# Designing a minibinder for methylmalonyl-CoA epimerase

This site on a bacterial methylmalonyl-CoA epimerase poses a problem of mixed chemistry. Hydrophobic side chains and histidines lie among lysines and glutamates, so a binder must cover greasy surface while accommodating charges of both signs. The candidate here is a helical minibinder of 69 residues.

Target sequence: MLNVEHIGIAVKSLSQSVPLFEKLLNAECYKTETVESEAVNTAFFQKGETKIELLESTKAEGVISKFIEKKGEGIHHIAFAVTDIYAEMQRLKAEGFILLNEQPKKGADNKLVCFLHPKSTNSILVELCQEDGEG

Starting binder: QLSKEEVERLFYAEMRKRERQLLKKYGLEDEDDEDDEFYLEAFIFANRDEAQAVYANLLARYEREKARQ

Backbone model:
């Protein structure tokens, strides 16, 4: 397990939270994306090797809206970069962590991802993220 | 009771079933926890393609039944 690759933060409104985080981080949002199939607008900040991703739901029944309803605005998930996701999954399972995915799933940019069940990670949704499949 | 609320309820019931099947592999089935709703949402977020397919199937069934009425 390497560095924090990104932190996803659930927010009610990008129009309000983007200016706030620009001031906080002393950095401009460098990209926004709308993923209509998942009902999420995402705003991206880069701080060193770590991305900050602000997540706004476009629908009341979306996953981010449901998270905010239950937990309020705040950190939704933390992703750690890994070099060998299969080895890391085996190691974490042996340590007693619960894997939400029995096998890695394809993420953006040919990345492989696996999530850990929050019951085993102090109520925090944790993601493993393997950069680029080129070895 | 063939409403979109019923589709939503059936969707969450099916996803809860799958999440509990996963926990059963770890010996944790039937544990009560105050964070159960968060755990379900985390399971759905981690398995978005699967969840989307479940929801689409339920919605298609609802639309077929509605069109027959």
């Amino acid at each position: 397990m390497l560095n924090v690759e990104h932190i996803g933060i659930a927010v009610k409104s990008l129009s309000q939270s983007v200016p706030l985080f620009e001031k906080l981080l002393n950095a401009e949002c460098y990209k926004t994306e709308t993923v209509e199939s998942e009902a999420v607008n995402t705003a991206f900040f880069q701080k060193g090797e770590t991305k900050i991703e602000l997540l706004e739901s476009t629908k009341a029944e979306g996953v981010i809206s449901k998270f905010i309803e239950k937990k309020g605005e705040g950190i939704h998930h933390i992703a750690f970069a890994v070099t060998d996701i299969y080895a890391e999954m085996q190691r974490l399972k042996a340590e007693g962590f619960i894997l939400l995915n029995e096998q890695p799933k394809k993420g953006a940019d040919n990345k492989l991802v696996c999530f850990l069940h929050p019951k085993s990670t102090n109520s925090i949704l944790v993601e493993l993220c393997q950069e680029d499949g080129e070895g | 009771q063939l409403s979109k609320e019923e589709v939503e309820r059936l969707f969450y019931a099916e996803m809860r079933k799958r999440e509990r099947q996963l926990l059963k592999k770890y010996g944790l089935e039937d544990e009560d926890d105050e964070d159960d709703e968060f755990y379900l949402e985390a399971f759905i977020f981690a398995n978005r393609d699967e969840a989307q397919a479940v929801y689409a199937n339920l919605l298609a069934r609802y639309e077929r039944e509605k069109a027959r009425q």

All structures and outcomes are computed, with each effect inferred by comparing predicted interfaces, and nothing is measured. Mutations are always in the binder, and target residues are marked as such. Each design is built on, and compared with, the current lead, which is initially the starting binder.

## Design 1

Q: If the current lead acquires Tyr26 to Trp and Asn47 to Ile, which way would binding move?

A: Downward, the prediction says. In helix 1, Tyr26 rests on target Ile98 and hydrogen bonds to the backbone of target Leu99. Trp reaches target Lys93 and Gly96 but gives up that bond. In the loop after helix 2, Ile cannot reproduce the hydrogen bond from Asn47 to target Asn101. Either polar loss could be responsible.

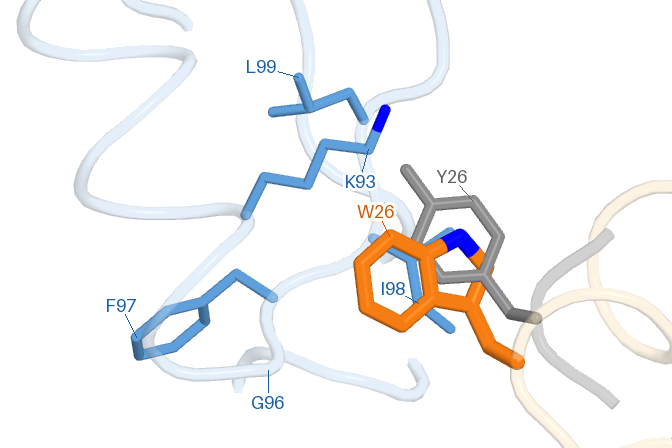
Tyr26 to Trp near target Lys93, Ile98 and Leu99, with the old side chain gray, the new one orange and target residues blue. The close-ups each come from a single predicted structure, whose polar contacts are dashed; the text follows the consensus of the predictions, so the two can differ.

## Design 2

Q: What is the expected binding outcome of Asp35 to Asn and Ile44 to Leu?

A: Probably unchanged binding. Loop residue Asp35 forms a salt bridge with target Lys71 and a hydrogen bond with target Ser123. Asn hydrogen bonds to both, so the charge may be dispensable. In helix 2, Leu only grazes target Val63, where Ile packed. The lead stays.

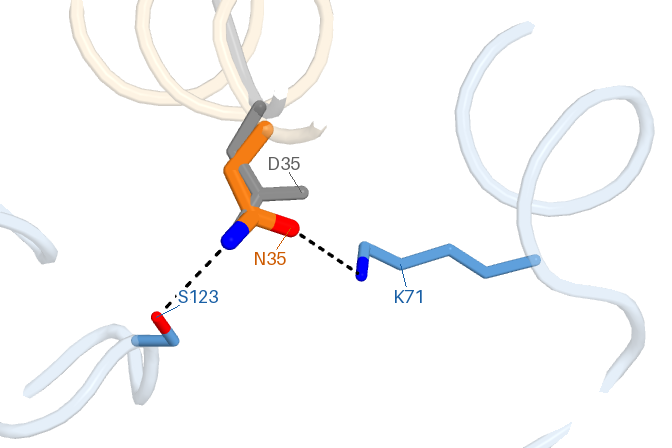
Asp35 to Asn beside target Lys71 and Ser123.

## Design 3

Q: Is Leu28 to Ile with Phe45 to Tyr beneficial, detrimental or neutral?

A: Beneficial, by prediction. Loop residue 28 still lies against target Ile98 and Lys119, and the helix 2 ring at 45 still meets target Val63, His76, His77 and Phe115. Elsewhere, salt bridges appear from binder Glu8 to target Lys66 and binder Glu50 to target Lys105. The local contacts do not explain the gain, and neither mutation can claim it alone. Both carry forward in the new lead.

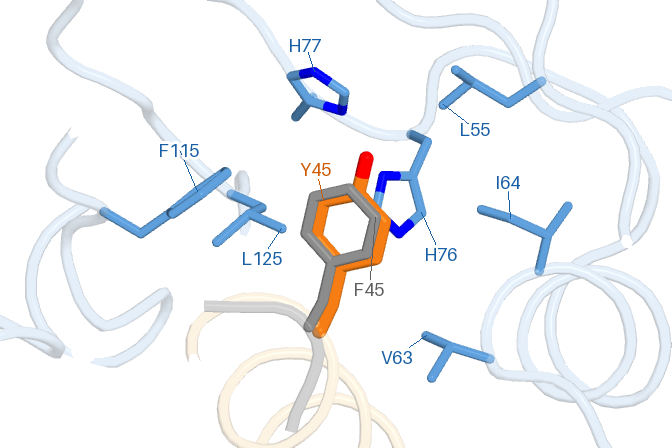
Phe45 to Tyr among target Val63, His76, His77 and Phe115.

## Design 4

Q: Does Tyr26 to Thr make this a weaker binder?

A: Yes, it is predicted to be weaker. Thr keeps contact with target Ile98 but loses the lead's packing on target Lys93 and its bond to the target Leu99 backbone. Several salt bridges elsewhere also vanish. The short side chain probably cannot span what tyrosine does.

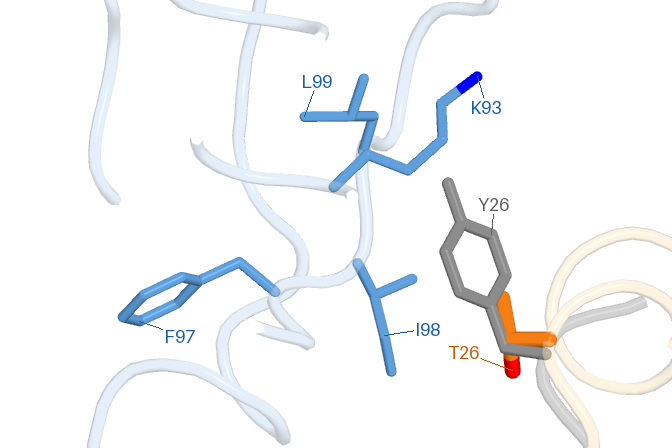
Tyr26 to Thr near target Lys93, Ile98 and Leu99.

## Design 5

Q: Suppose the current lead gains Glu19 to Asp and Leu22 to Tyr. Where would binding go?

A: Sharply downward, in the model. Both sit in helix 1. Asp, one carbon shorter than Glu, loses the hydrogen bond to target His117. Tyr22 keeps leucine's contact with target Leu100 and adds target Leu99 and Glu102, including a backbone hydrogen bond. Those additions do not rescue the pair, which casts suspicion on the shortened acid.

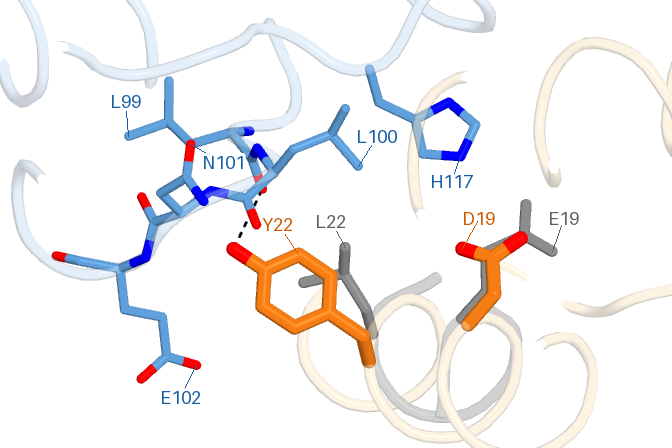
Leu22 to Tyr and Glu19 to Asp with target Leu99, Leu100, Glu102 and His117.

## Design 6

Q: What should Asp33 to Gly and Phe38 to Tyr do to binding?

A: Little change is expected. Gly removes a loop salt bridge to target Lys119. In helix 2, Tyr38 preserves the ring's packing on target Phe67, Lys71, Pro118 and Ser123 and adds hydrogen bonds to the backbone of target Ser123 and Leu125. Gain and loss may cancel, or both may be minor. Neither mutation is kept.

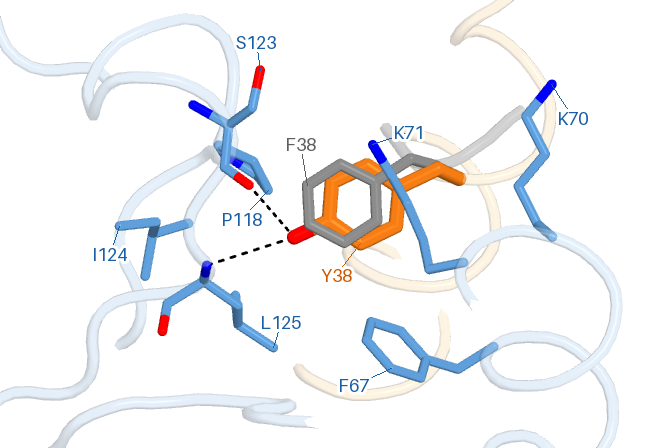
Phe38 to Tyr among target Phe67, Lys71, Pro118, Ser123 and Leu125.

## Design 7

Q: Choose one label for Tyr39 to Phe: beneficial, detrimental or neutral.

A: Neutral, as computed. This helix 2 ring lies on target His117, Pro118 and Lys119 either way, and Phe also touches target Ser123. The hydroxyl seems to contribute little. The lead retains Tyr.

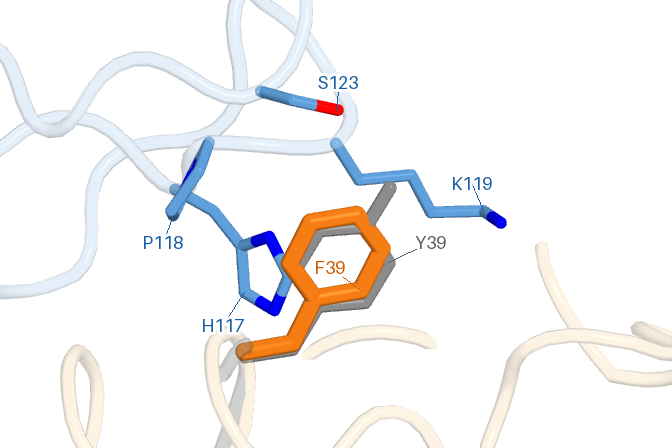
Tyr39 to Phe beside target His117, Pro118, Lys119 and Ser123.

## Design 8

Q: Does Gln52 to Trp weaken binding?

A: No, predicted binding is about the same. Gln52, in helix 3, only brushes target Glu36 and Ser37. Trp settles against that serine, while binder Ile44 loses target Val63. A small polar residue probably offers a large ring little to bury, and the lead stands.

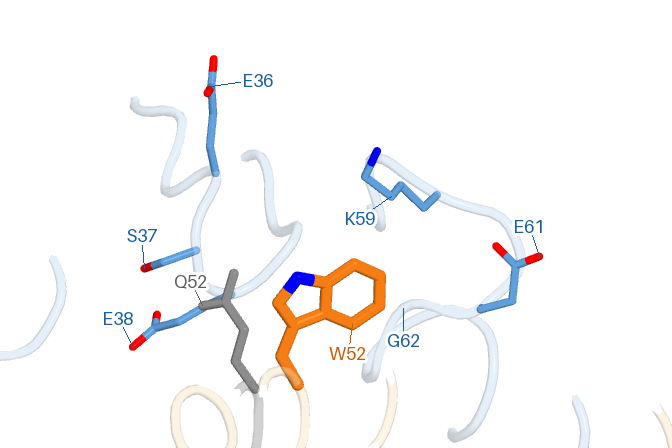
Gln52 to Trp near target Glu36, Ser37 and Glu38.

## Design 9

Q: With Glu37 to Asp and Phe43 to Tyr in the current lead, which direction would binding take?

A: Probably neither; the prediction stays flat. Both positions are in helix 2. Either acid makes only glancing contact with target Lys70, and either ring covers target Leu100. The salt bridges from binder Glu8 and Glu50 disappear without evident cost, suggesting that they matter little. The lead is unchanged.

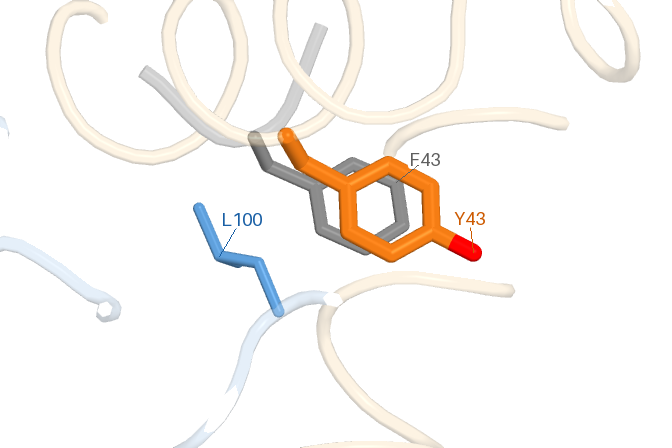
Phe43 to Tyr next to target Leu100.

## Design 10

Q: What is the expected outcome of Glu19 to Val?

A: Greatly diminished binding is predicted. Val cannot hydrogen bond to target His117 and makes no lasting target contact, while nearby binder Leu23 slips off target Ile98. This single mutation shows that position 19 matters. Together with design 5, it suggests a need for both glutamate's polar tip and its reach.

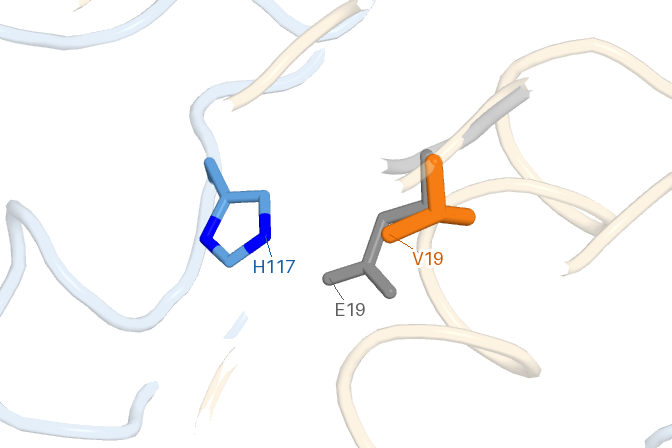
Glu19 to Val near target His117.

## Design 11

Q: Would you label Phe38 to Pro with Tyr45 to Leu beneficial, detrimental or neutral?

A: Strongly detrimental, by prediction. Pro38 retains only target Lys71 from the ring's broad footprint and may also strain helix 2. Leu45 touches target Glu38 and Phe115 but no longer reaches target Val63, His76 or His77. Two aromatic groups go at once, so their shares of the loss are unknown.

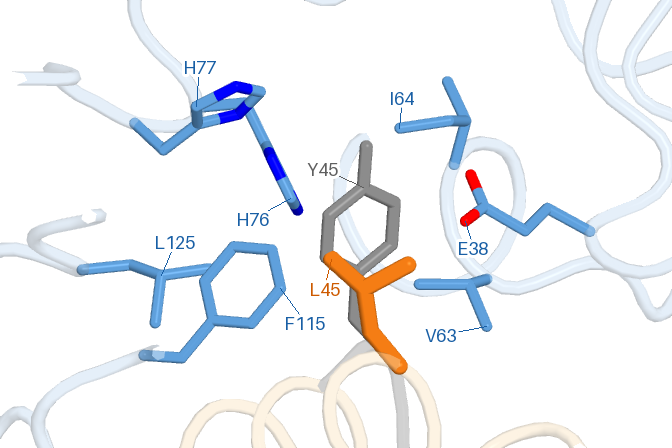
Tyr45 to Leu among target Glu38, Val63, His76, His77 and Phe115.

## Design 12

Q: Do Glu41 to Asp and Ala46 to Ile make the binder weaker?

A: Yes, far weaker in the model. In helix 2, Asp41 turns packing against target Lys66 into a salt bridge. Ala46 sits on target Leu100 and Phe115, with its backbone hydrogen bonded to target Asn101. Ile touches more residues but loses that bond. Crowding of a snug spot is plausible, although the pair does not isolate it.

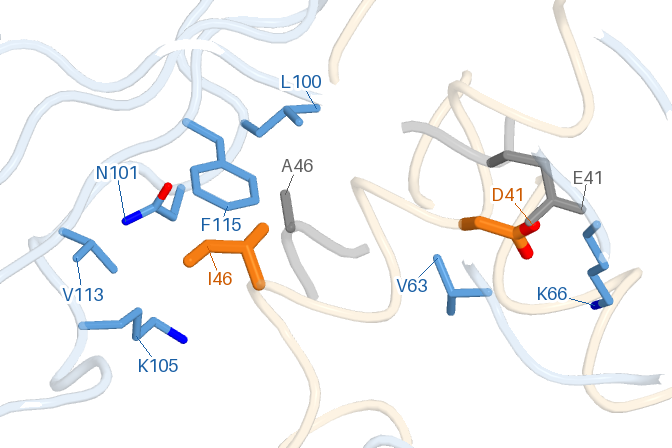
Ala46 to Ile and Glu41 to Asp with target Lys66, Leu100, Asn101 and Phe115.

## Design 13

Q: If the current lead acquires Arg48 to Gly, which way would binding move?

A: Upward, most likely. In helix 3, Arg48 packs against target Glu38 and forms a salt bridge with it, whereas Gly merely skims target Ser37. Binder Tyr45 now hydrogen bonds to that glutamate, binder Glu41 reaches target Val63, and binder Tyr12 meets target Lys66. Removing the long side chain may let the binder seat better, outweighing the lost charge pair. This becomes the current lead.

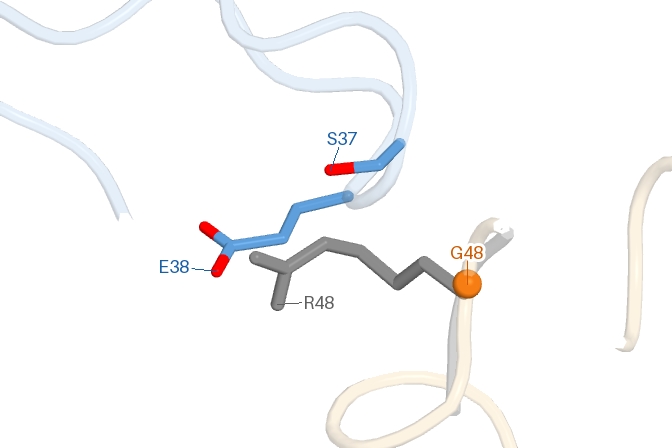
Arg48 to Gly beside target Ser37 and Glu38.

## Design 14

Q: What binding outcome is expected from Tyr39 to Phe and Glu41 to Tyr?

A: Probably no change. Phe39 again keeps tyrosine's contacts and adds target Ser123. Tyr41 lies on target Val63 and Lys66, just as Glu does. With nearly the same surface covered, the lead holds.

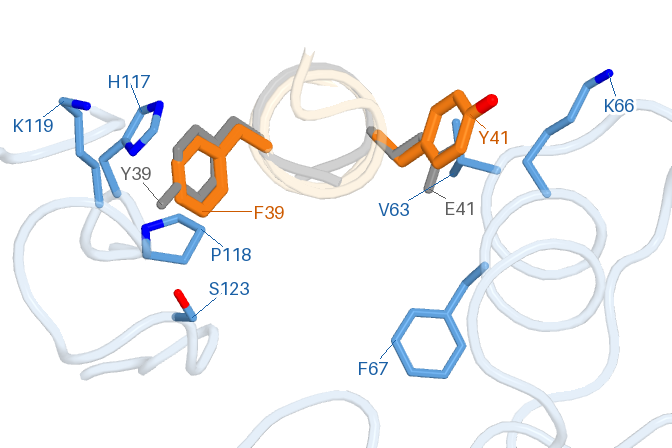
Tyr39 to Phe and Glu41 to Tyr with target Val63, Lys66, His117, Pro118 and Lys119.

## Design 15

Q: Which label fits Glu8 to Arg with Tyr45 to Asp: beneficial, detrimental or neutral?

A: Detrimental, with a large predicted loss. In helix 1, Arg8 replaces a like-charge approach to target Glu61 with a salt bridge. Asp45, however, abandons the ring's packing on target Val63, Ile64, His76, His77 and Phe115 and puts a negative charge near target Glu38. The vacated pocket and that repulsion are the likelier causes.

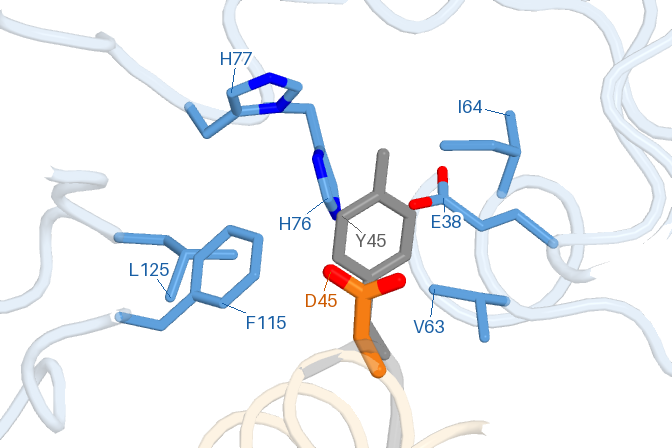
Tyr45 to Asp among target Glu38, Val63, His76, His77 and Phe115.

## Design 16

Q: Does Glu41 to Tyr on its own weaken binding?

A: No, computed binding holds steady. Both side chains rest on target Val63 and Lys66, and nothing shifts elsewhere. As design 14 suggested, this contact seems not to depend on a negative charge. The lead keeps Glu.

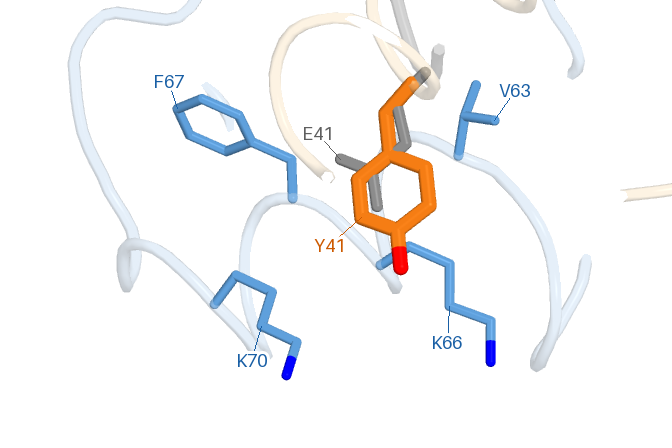
Glu41 to Tyr beside target Val63 and Lys66.

## Design 17

Q: Suppose the current lead takes on Leu23 to Ala and Glu37 to Trp. Where would binding head?

A: Downward, as modelled. Ala23, in helix 1, loses leucine's contacts with target Ile98 and His117. Trp37 spreads over target Phe67, Lys70 and Lys71, but binder Phe38 loses that last lysine. The new ring may partly displace existing packing, and it does not make up for the losses.

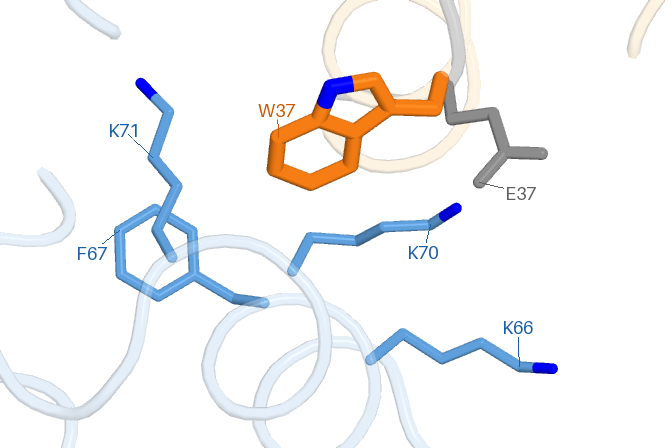
Glu37 to Trp near target Phe67, Lys70 and Lys71.

## Design 18

Q: What is the expected effect of Leu23 to Arg?

A: Probably diminished binding. Arg still touches target His117 but leaves target Ile98 and brings a positive charge close to target Lys119. Binder Tyr26 also loses its hold on target Lys93 and Leu99. Ala and Arg both forfeit the isoleucine contact, suggesting that position 23 needs hydrophobic bulk.

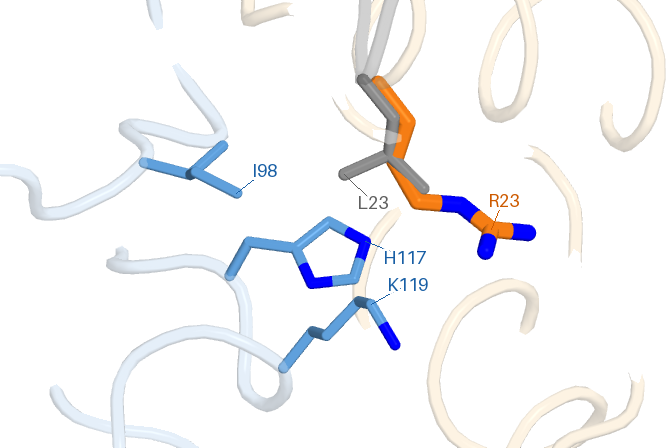
Leu23 to Arg with target Ile98, His117 and Lys119.

## Design 19

Q: Are Tyr45 to Arg and Gly48 to Lys together beneficial, detrimental or neutral?

A: Heavily detrimental, by prediction. Arg45 forms a salt bridge with target Glu38 and keeps target Phe115, but loses target Val63, Ile64 and both histidines. Lys48 adds only faint contact. Complementary charge seems a poor substitute for the ring, though Lys48 may share the blame.

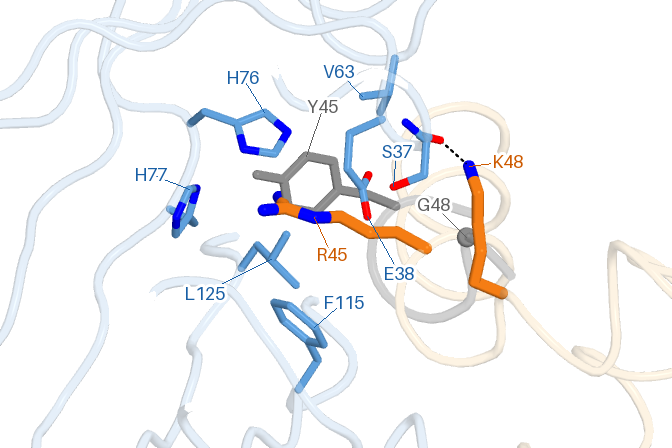
Tyr45 to Arg and Gly48 to Lys with target Glu38, Val63, His76, His77 and Phe115.

## What this target wants

The best overall is design 13, carrying Leu28 to Ile, Phe45 to Tyr and Arg48 to Gly. Its interface is modelled with confidence, and its predicted binding is far better than that of the starting binder.

Final binder: QLSKEEVERLFYAEMRKRERQLLKKYGIEDEDDEDDEFYLEAFIYANGDEAQAVYANLLARYEREKARQ

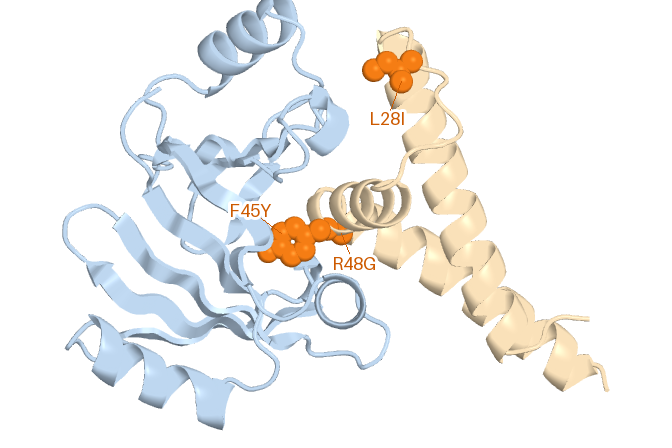
The final complex, with the target pale blue, the binder pale orange and side chains that differ from the start as orange spheres.

In binder helix 1, the predictions favor Glu19 reaching target His117, hydrophobic Leu23 on target Ile98, and Tyr26 extending to the target Leu99 backbone. In helix 2, they favor an aromatic ring at 45 against target Val63, His76, His77 and Phe115. Every design lacking that ring fares far worse, although each carries a second mutation. Paired mutations also point to a ring at 38 and a small residue at 46. Just beyond, Gly is preferred to Arg at 48.

The predictions tolerate Phe or Tyr at binder positions 39 and 43, Glu or Tyr at 41, and Gln or Trp at 52. They argue against shortening Glu19 or Tyr26, placing a positive charge at 23, and giving up aromatic packing for a salt bridge.